How does a small helical protein grip a sheet whose greasy side chains lie among acidic and basic ones? It has to cover nonpolar surface without stranding the charges nearby. That is the problem posed by the target, a DUF1934 domain-containing protein from Leuconostoc.

Target sequence: MPDTEKKIVMIRLKTTVKQNDDTETFEFNIGGELLIKQHAIFLRYTEIIADQSPTQVLFKFEKDAVRLHRVGDSTTKLTFALAQRLPAYYQTPAGQMQLMTDTKMMTVDVDLTQTQGTLALSYQLYAHDTIVGEYDIQLQFADKSSKLN

Starting minibinder: YKNFFAQALFDFAMKAAERAHEYREKGIEDWKEKIAEFLEDKGLAPRTLRYVLKLAALLYAQAYGGTITDDDIERIYRLVLEAMQ

This is the structural model for those sequences.
């Protein structure tokens, strides 16, 4: 018997990309689902980008790690664990590229009683020994009937 | 405002790299112009566009072993900005 509880949430996501001395910030609000299982919490939503297939986005919150799966025209699998350099995968119809994450900061607060939570995450992506991206992620979710501040 | 996760920039860069490879394998001389056409409707601010192009060059080298030079990047960058004006 599956032991899964599902809640409808609103998600606020703010992502900062660092480029040399400049930053660019992307921010959006979207409806999604919180899935509560015995040993993990999942947050999922669908990302719609013009001229692309819808992308299914799944965050999995584990005790000491966060996993991010994005599945659309391509598949991305990232794992974040504080102070760890971990394999990441980027799969397209043309091939697969193996990357590494290096998580610099990660704070997760989840209150299942009030159906709300936050993720603050800073990481670098590497191809071999070369940094190909530096990112800050700030994610908030709350029960759809709640107000996000 | 465009409603996408920053990882979508990685998607744009990889698609640009894949297209560049395809065009160059086919001997298409105006491949830079075609890459610019691909990128011009993505709504990228100038600094973000340069990031995407530099990332595309890096991913191109990683995936295909080839080179997209800084001159190539500058040409594509200018073409996109001119198309957006």

Nothing here is measured: all structures and binding changes are a model's predictions. Each step mutates the parent sequence, the best binder so far.

## Step 1: Y51A+L58P

Problem: In helix 3, Y51 touches target V17 and Q19 and hydrogen-bonds to Y135 and the V132 backbone. L58 rests on target T130 and V132. What does Y51A+L58P do?

Solution: Computed binding goes down, and no reliable pose emerges. Losing the ring could matter, as could proline distorting the helix.

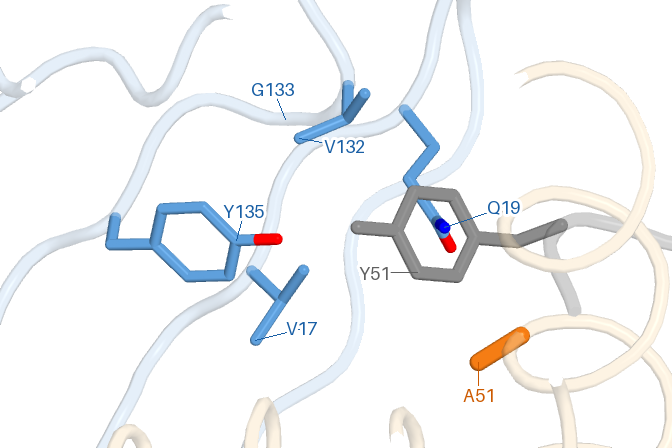
Y51A near target V17, Q19, V132 and Y135, with the old side chain gray, the new orange and target residues blue. Each close-up shows one of several predicted models, with close polar atoms joined by dashes; the discussion ignores those that don't recur across predictions.

## Step 2: A8G+D11A

Problem: In helix 1, A8 grazes target I49 and R70, while D11 salt-bridges to R70 and hydrogen-bonds to target S74 and Y90. How does A8G+D11A fare?

Solution: The pair lowers computed binding. Placement is uncertain, but alanine cannot make those polar bonds, and glycine may loosen the helix.

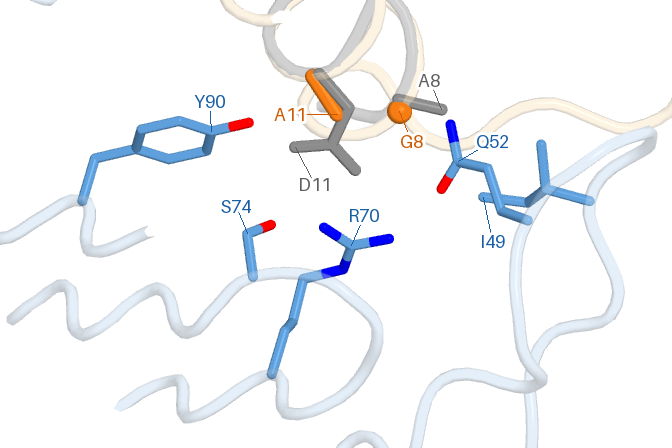
A8G+D11A beside target I49, R70, S74 and Y90.

## Step 3: A6I+K15L

Problem: Also in helix 1, A6 sits against target T15 and Y135, and K15 pairs with target D73. What follows from A6I+K15L?

Solution: Computed binding falls, with no dependable structure to inspect. Isoleucine may crowd its neighbors, and leucine cannot form the salt bridge.

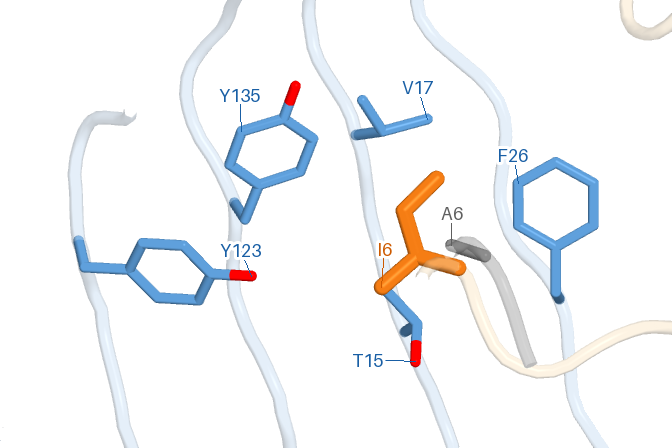
A6I among target T15, F26 and Y135.

## Step 4: F5S+D41K

Problem: Loop residue F5 contacts target L13, L68, R70 and I137, with a backbone hydrogen bond to E47. In helix 2, D41 lies near target D51. What about F5S+D41K?

Solution: Computed binding goes up sharply, and this becomes the parent sequence. S5 touches target F28 and hydrogen-bonds to E47, while K41 only brushes target A50 and D51. Relief of acid-acid repulsion may help, as may the smaller loop residue; their shares cannot be separated.

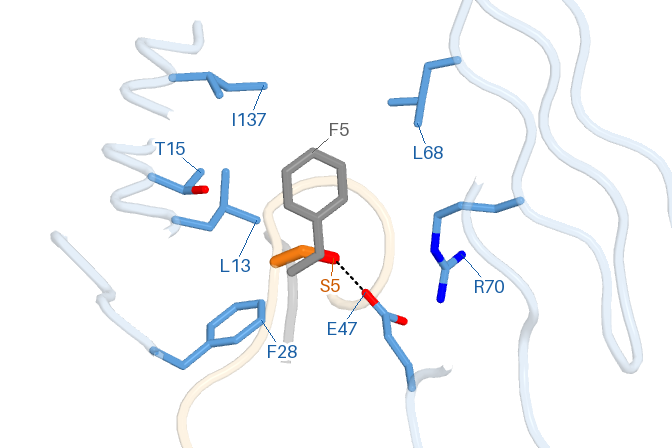
F5S with target L13, F28, E47, L68, R70 and I137.

## Step 5: F10Y

Problem: F10, in helix 1, nestles against target Y90, L99 and L125. What does the added hydroxyl of F10Y do?

Solution: It sends computed binding far down. The ring keeps those partners, but helix 3 loses contacts with target Q19, M97 and V132. Burying an unpaired hydroxyl is a plausible cost.

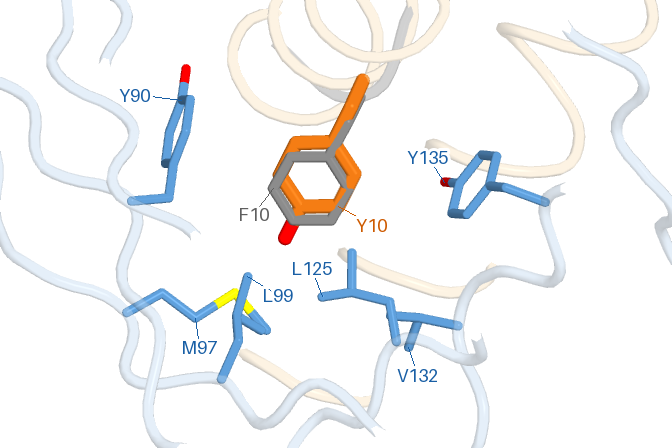
F10Y facing target Y90, L99 and L125.

## Step 6: A8R

Problem: A8 scarcely reaches target E47, I49 and R70. What happens when A8R lengthens it?

Solution: Computed binding drops steeply. R8 salt-bridges to target E47 and adds hydrogen bonds, but approaches the target's positive R70, while binder F12 leaves target I49. Repulsion and crowding probably outweigh the new bonds.

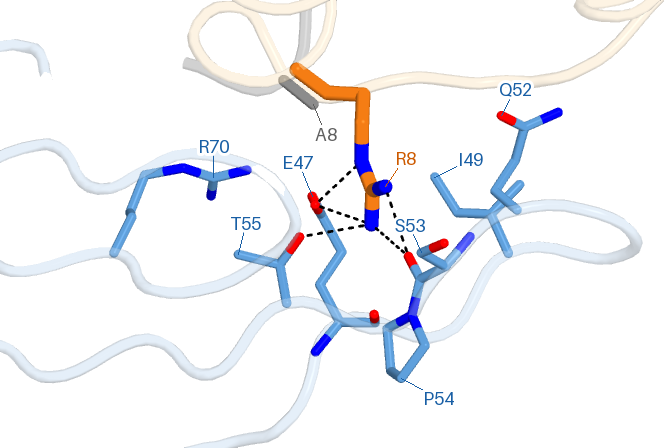
A8R near target E47, I49, T55 and R70.

## Step 7: K41R

Problem: K41 makes only glancing contact with target A50 and D51. Does K41R, which keeps the charge, matter?

Solution: Computed binding rises, and the mutation joins the parent sequence. R41 lies against target D51 and forms a salt bridge, likely because arginine's longer, broader tip reaches the carboxylate more easily.

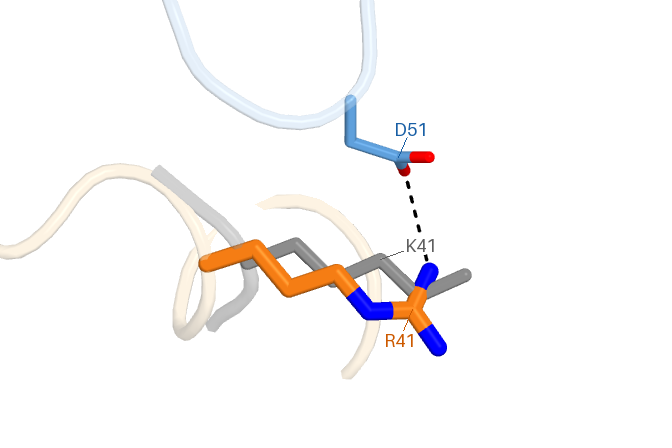
K41R beside target D51.

## Step 8: R47G+L55G

Problem: In helix 3, R47 salt-bridges to target D22 and E24 and bonds to the T23 backbone. L55 touches target V132. What does R47G+L55G bring?

Solution: A large fall in computed binding, without a trustworthy pose. Both side chains vanish, and two glycines may also destabilize the helix.

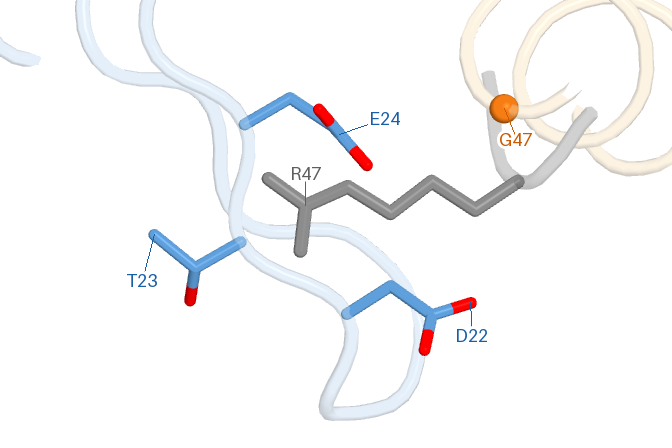
R47G opposite target D22, T23 and E24.

## Step 9: N3H

Problem: Loop residue N3 skims target F28, E47 and I48. How does N3H compare?

Solution: Computed binding goes down. H3 hydrogen-bonds to the target E27 backbone, but F4 loses target F26, and S5 loses target T15 and R70. Similar shifts accompany other outcomes, so the contacts give no clear explanation.

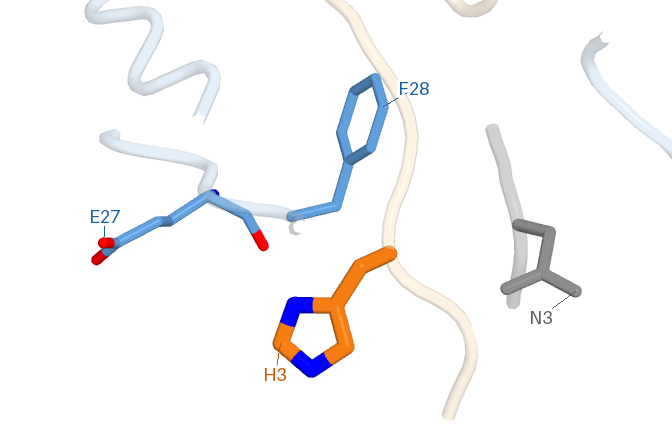
N3H near target E27 and F28, with the old binder overlaid on the new pose.

## Step 10: F10R+L58K

Problem: F10 contacts target Y90, L99, L125 and V132; L58 contacts target T130 and V132. What if F10R+L58K charges both?

Solution: Computed binding holds about level, and the parent sequence stays. R10 lies along target L125 and Y135 and hydrogen-bonds to Y123. K58 keeps target V132 and bonds to N20 and the I131 backbone. Their carbon stems may preserve packing while their tips find polar partners.

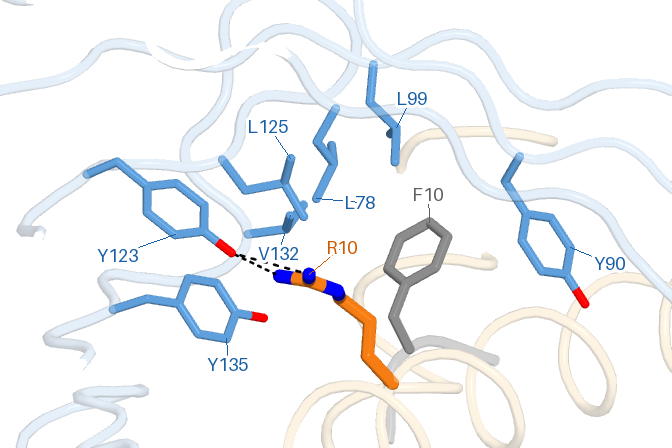
F10R among target Y90, Y123, L125 and Y135.

## Step 11: F10W

Problem: F10 occupies that same largely nonpolar patch. How does the larger ring of F10W fare?

Solution: Computed binding declines. W10 still touches target Y90, L99 and L125 but not V132, and binder L59 loses target M97. The bulk may disturb neighboring packing.

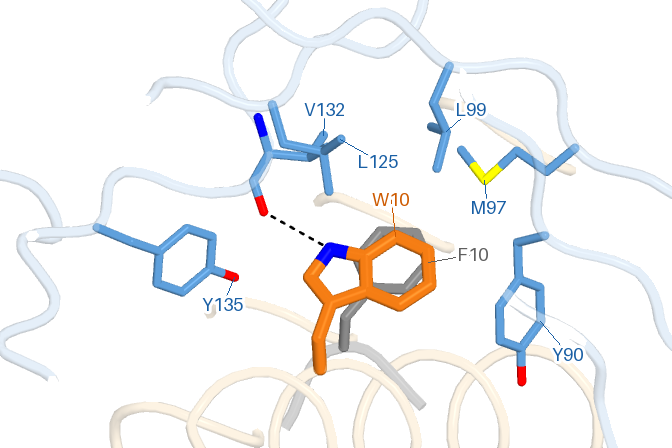
F10W with target Y90, M97, L99 and L125.

## Step 12: F4K+A63E

Problem: Loop residue F4 rests on target F26 and I49; A63, in helix 3, grazes target M97. What comes of F4K+A63E?

Solution: Computed binding goes down a long way. K4 keeps target F26 but loses I49, and E63 meets target M97. Either charge may be poorly accommodated against nonpolar surface.

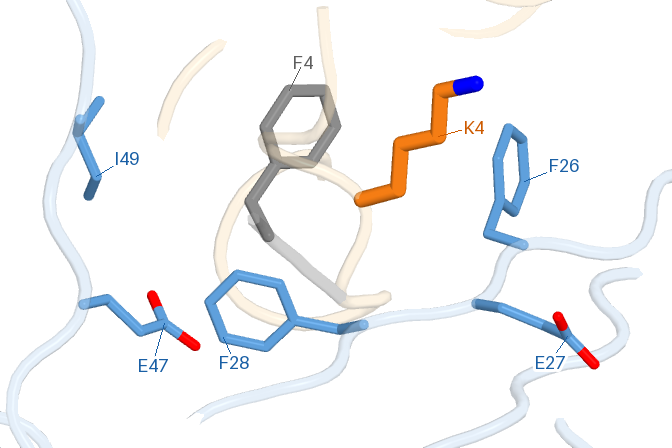
F4K near target F26 and I49.

## Step 13: D11L+A63R

Problem: D11 bonds to target R70 and Y90, and A63 hardly meets target M97. Where does D11L+A63R land?

Solution: Computed binding is essentially unchanged, so neither mutation is kept. L11 contacts target S74 and Y90, and R63 reaches target M97. New packing may offset the lost polar bonds.

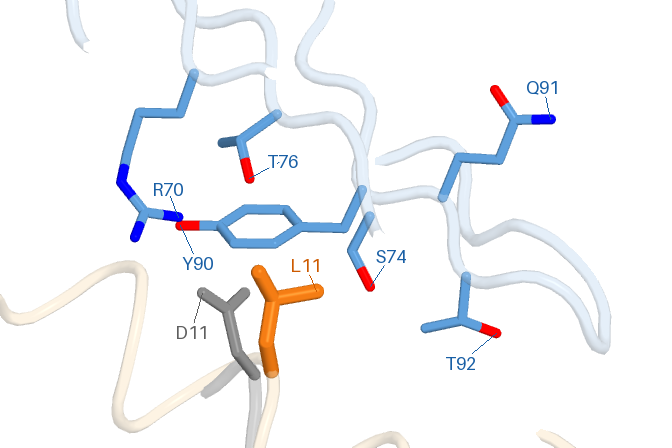
D11L beside target R70, S74 and Y90.

## Step 14: D11S+R41H

Problem: D11 and R41 form salt bridges with target R70 and D51, respectively. What is the effect of D11S+R41H?

Solution: Computed binding plunges. Both shorter replacements barely reach those partners. Losing two salt bridges with little in return is the likely cause, though binder F4 also slips off target F26 and I49.

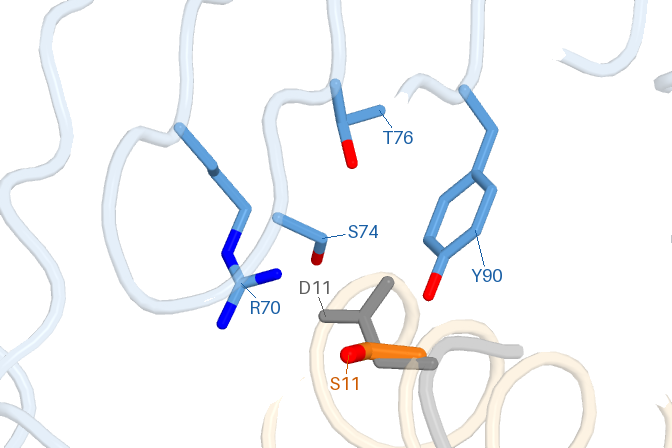
D11S near target R70, S74 and Y90.

## Step 15: F4L+A8D

Problem: F4 covers target F26 and I49, while A8 borders target E47, I49 and R70. What does F4L+A8D change?

Solution: Computed binding hardly moves, and the parent sequence stands. L4 makes only faint contact. D8 touches target I49 and salt-bridges to R70, but sits near the negative E47. Gains and losses plausibly cancel.

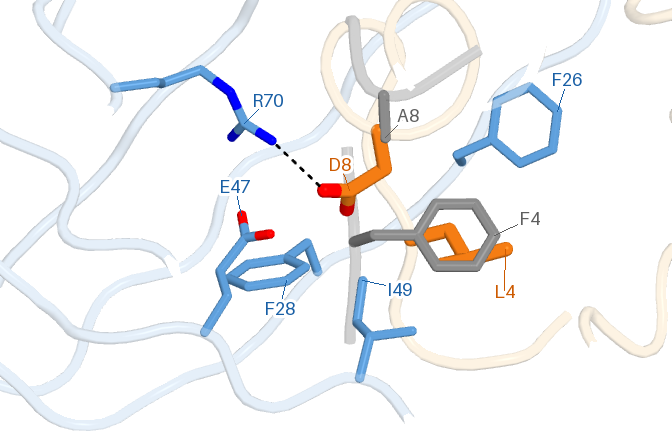
F4L+A8D with target F26, E47, I49 and R70.

## Step 16: F4Y+F12I

Problem: F4 and helix 1 residue F12 both lean on target I49, with F4 also on target F26. How does F4Y+F12I do?

Solution: Computed binding goes up, and both mutations are kept. Both residues retain target I49, and Y4 hydrogen-bonds to the target A50 backbone. That bond may anchor the loop, but neither mutation is tested alone.

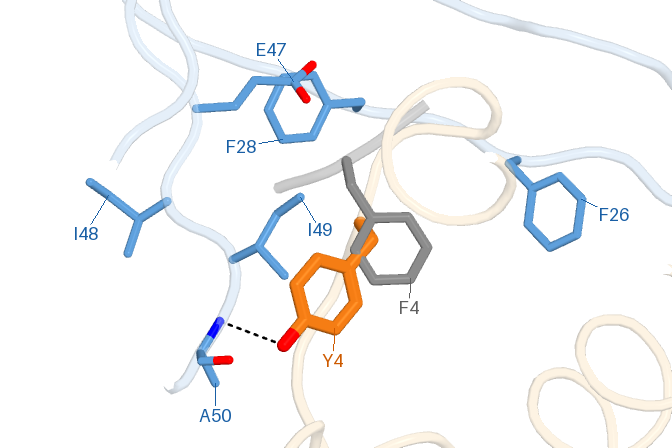
F4Y near target F26, I49 and A50.

## What this target wants

The best design overall carries F4Y+F5S+F12I+D41R, with a confidently modelled interface and computed binding far above the start.

Final sequence: YKNYSAQALFDIAMKAAERAHEYREKGIEDWKEKIAEFLERKGLAPRTLRYVLKLAALLYAQAYGGTITDDDIERIYRLVLEAMQ

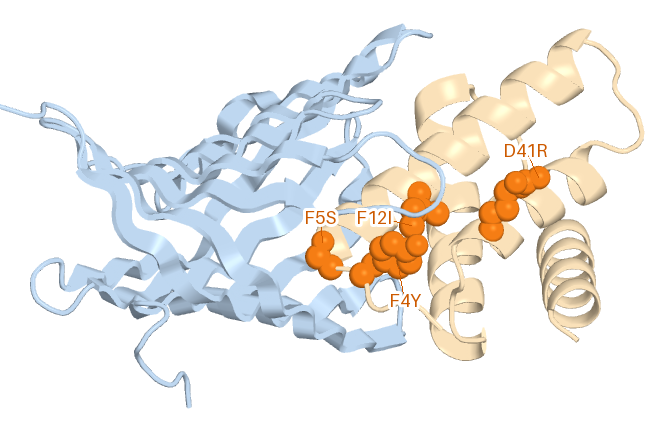
The final complex, with the target pale blue, the binder pale orange and side chains that differ from the start as orange spheres.

The predictions favor nonpolar packing bordered by matched charges. In helix 1, they prefer phenylalanine at position 10, against target Y90 and L125, over tyrosine or tryptophan; arginine breaks even alongside L58K. Binder D11, K15, R41 and R47 pair with target R70, D73, D51 and E24, respectively. Arginine outranks lysine at 41, and leucine is tolerated at 11 alongside A63R.

The favored loop has tyrosine at 4, sharing target I49 with binder I12, and a small polar serine at 5, bonded to target E47. In helix 3, Y51 covers target V17 and F26, and L58 covers target V132.

The predictions argue against arginine at 8, beside target R70. Less directly, paired mutations caution against glycine or proline in the helices, charges facing only nonpolar surface, and surrendering salt bridges without compensating contacts.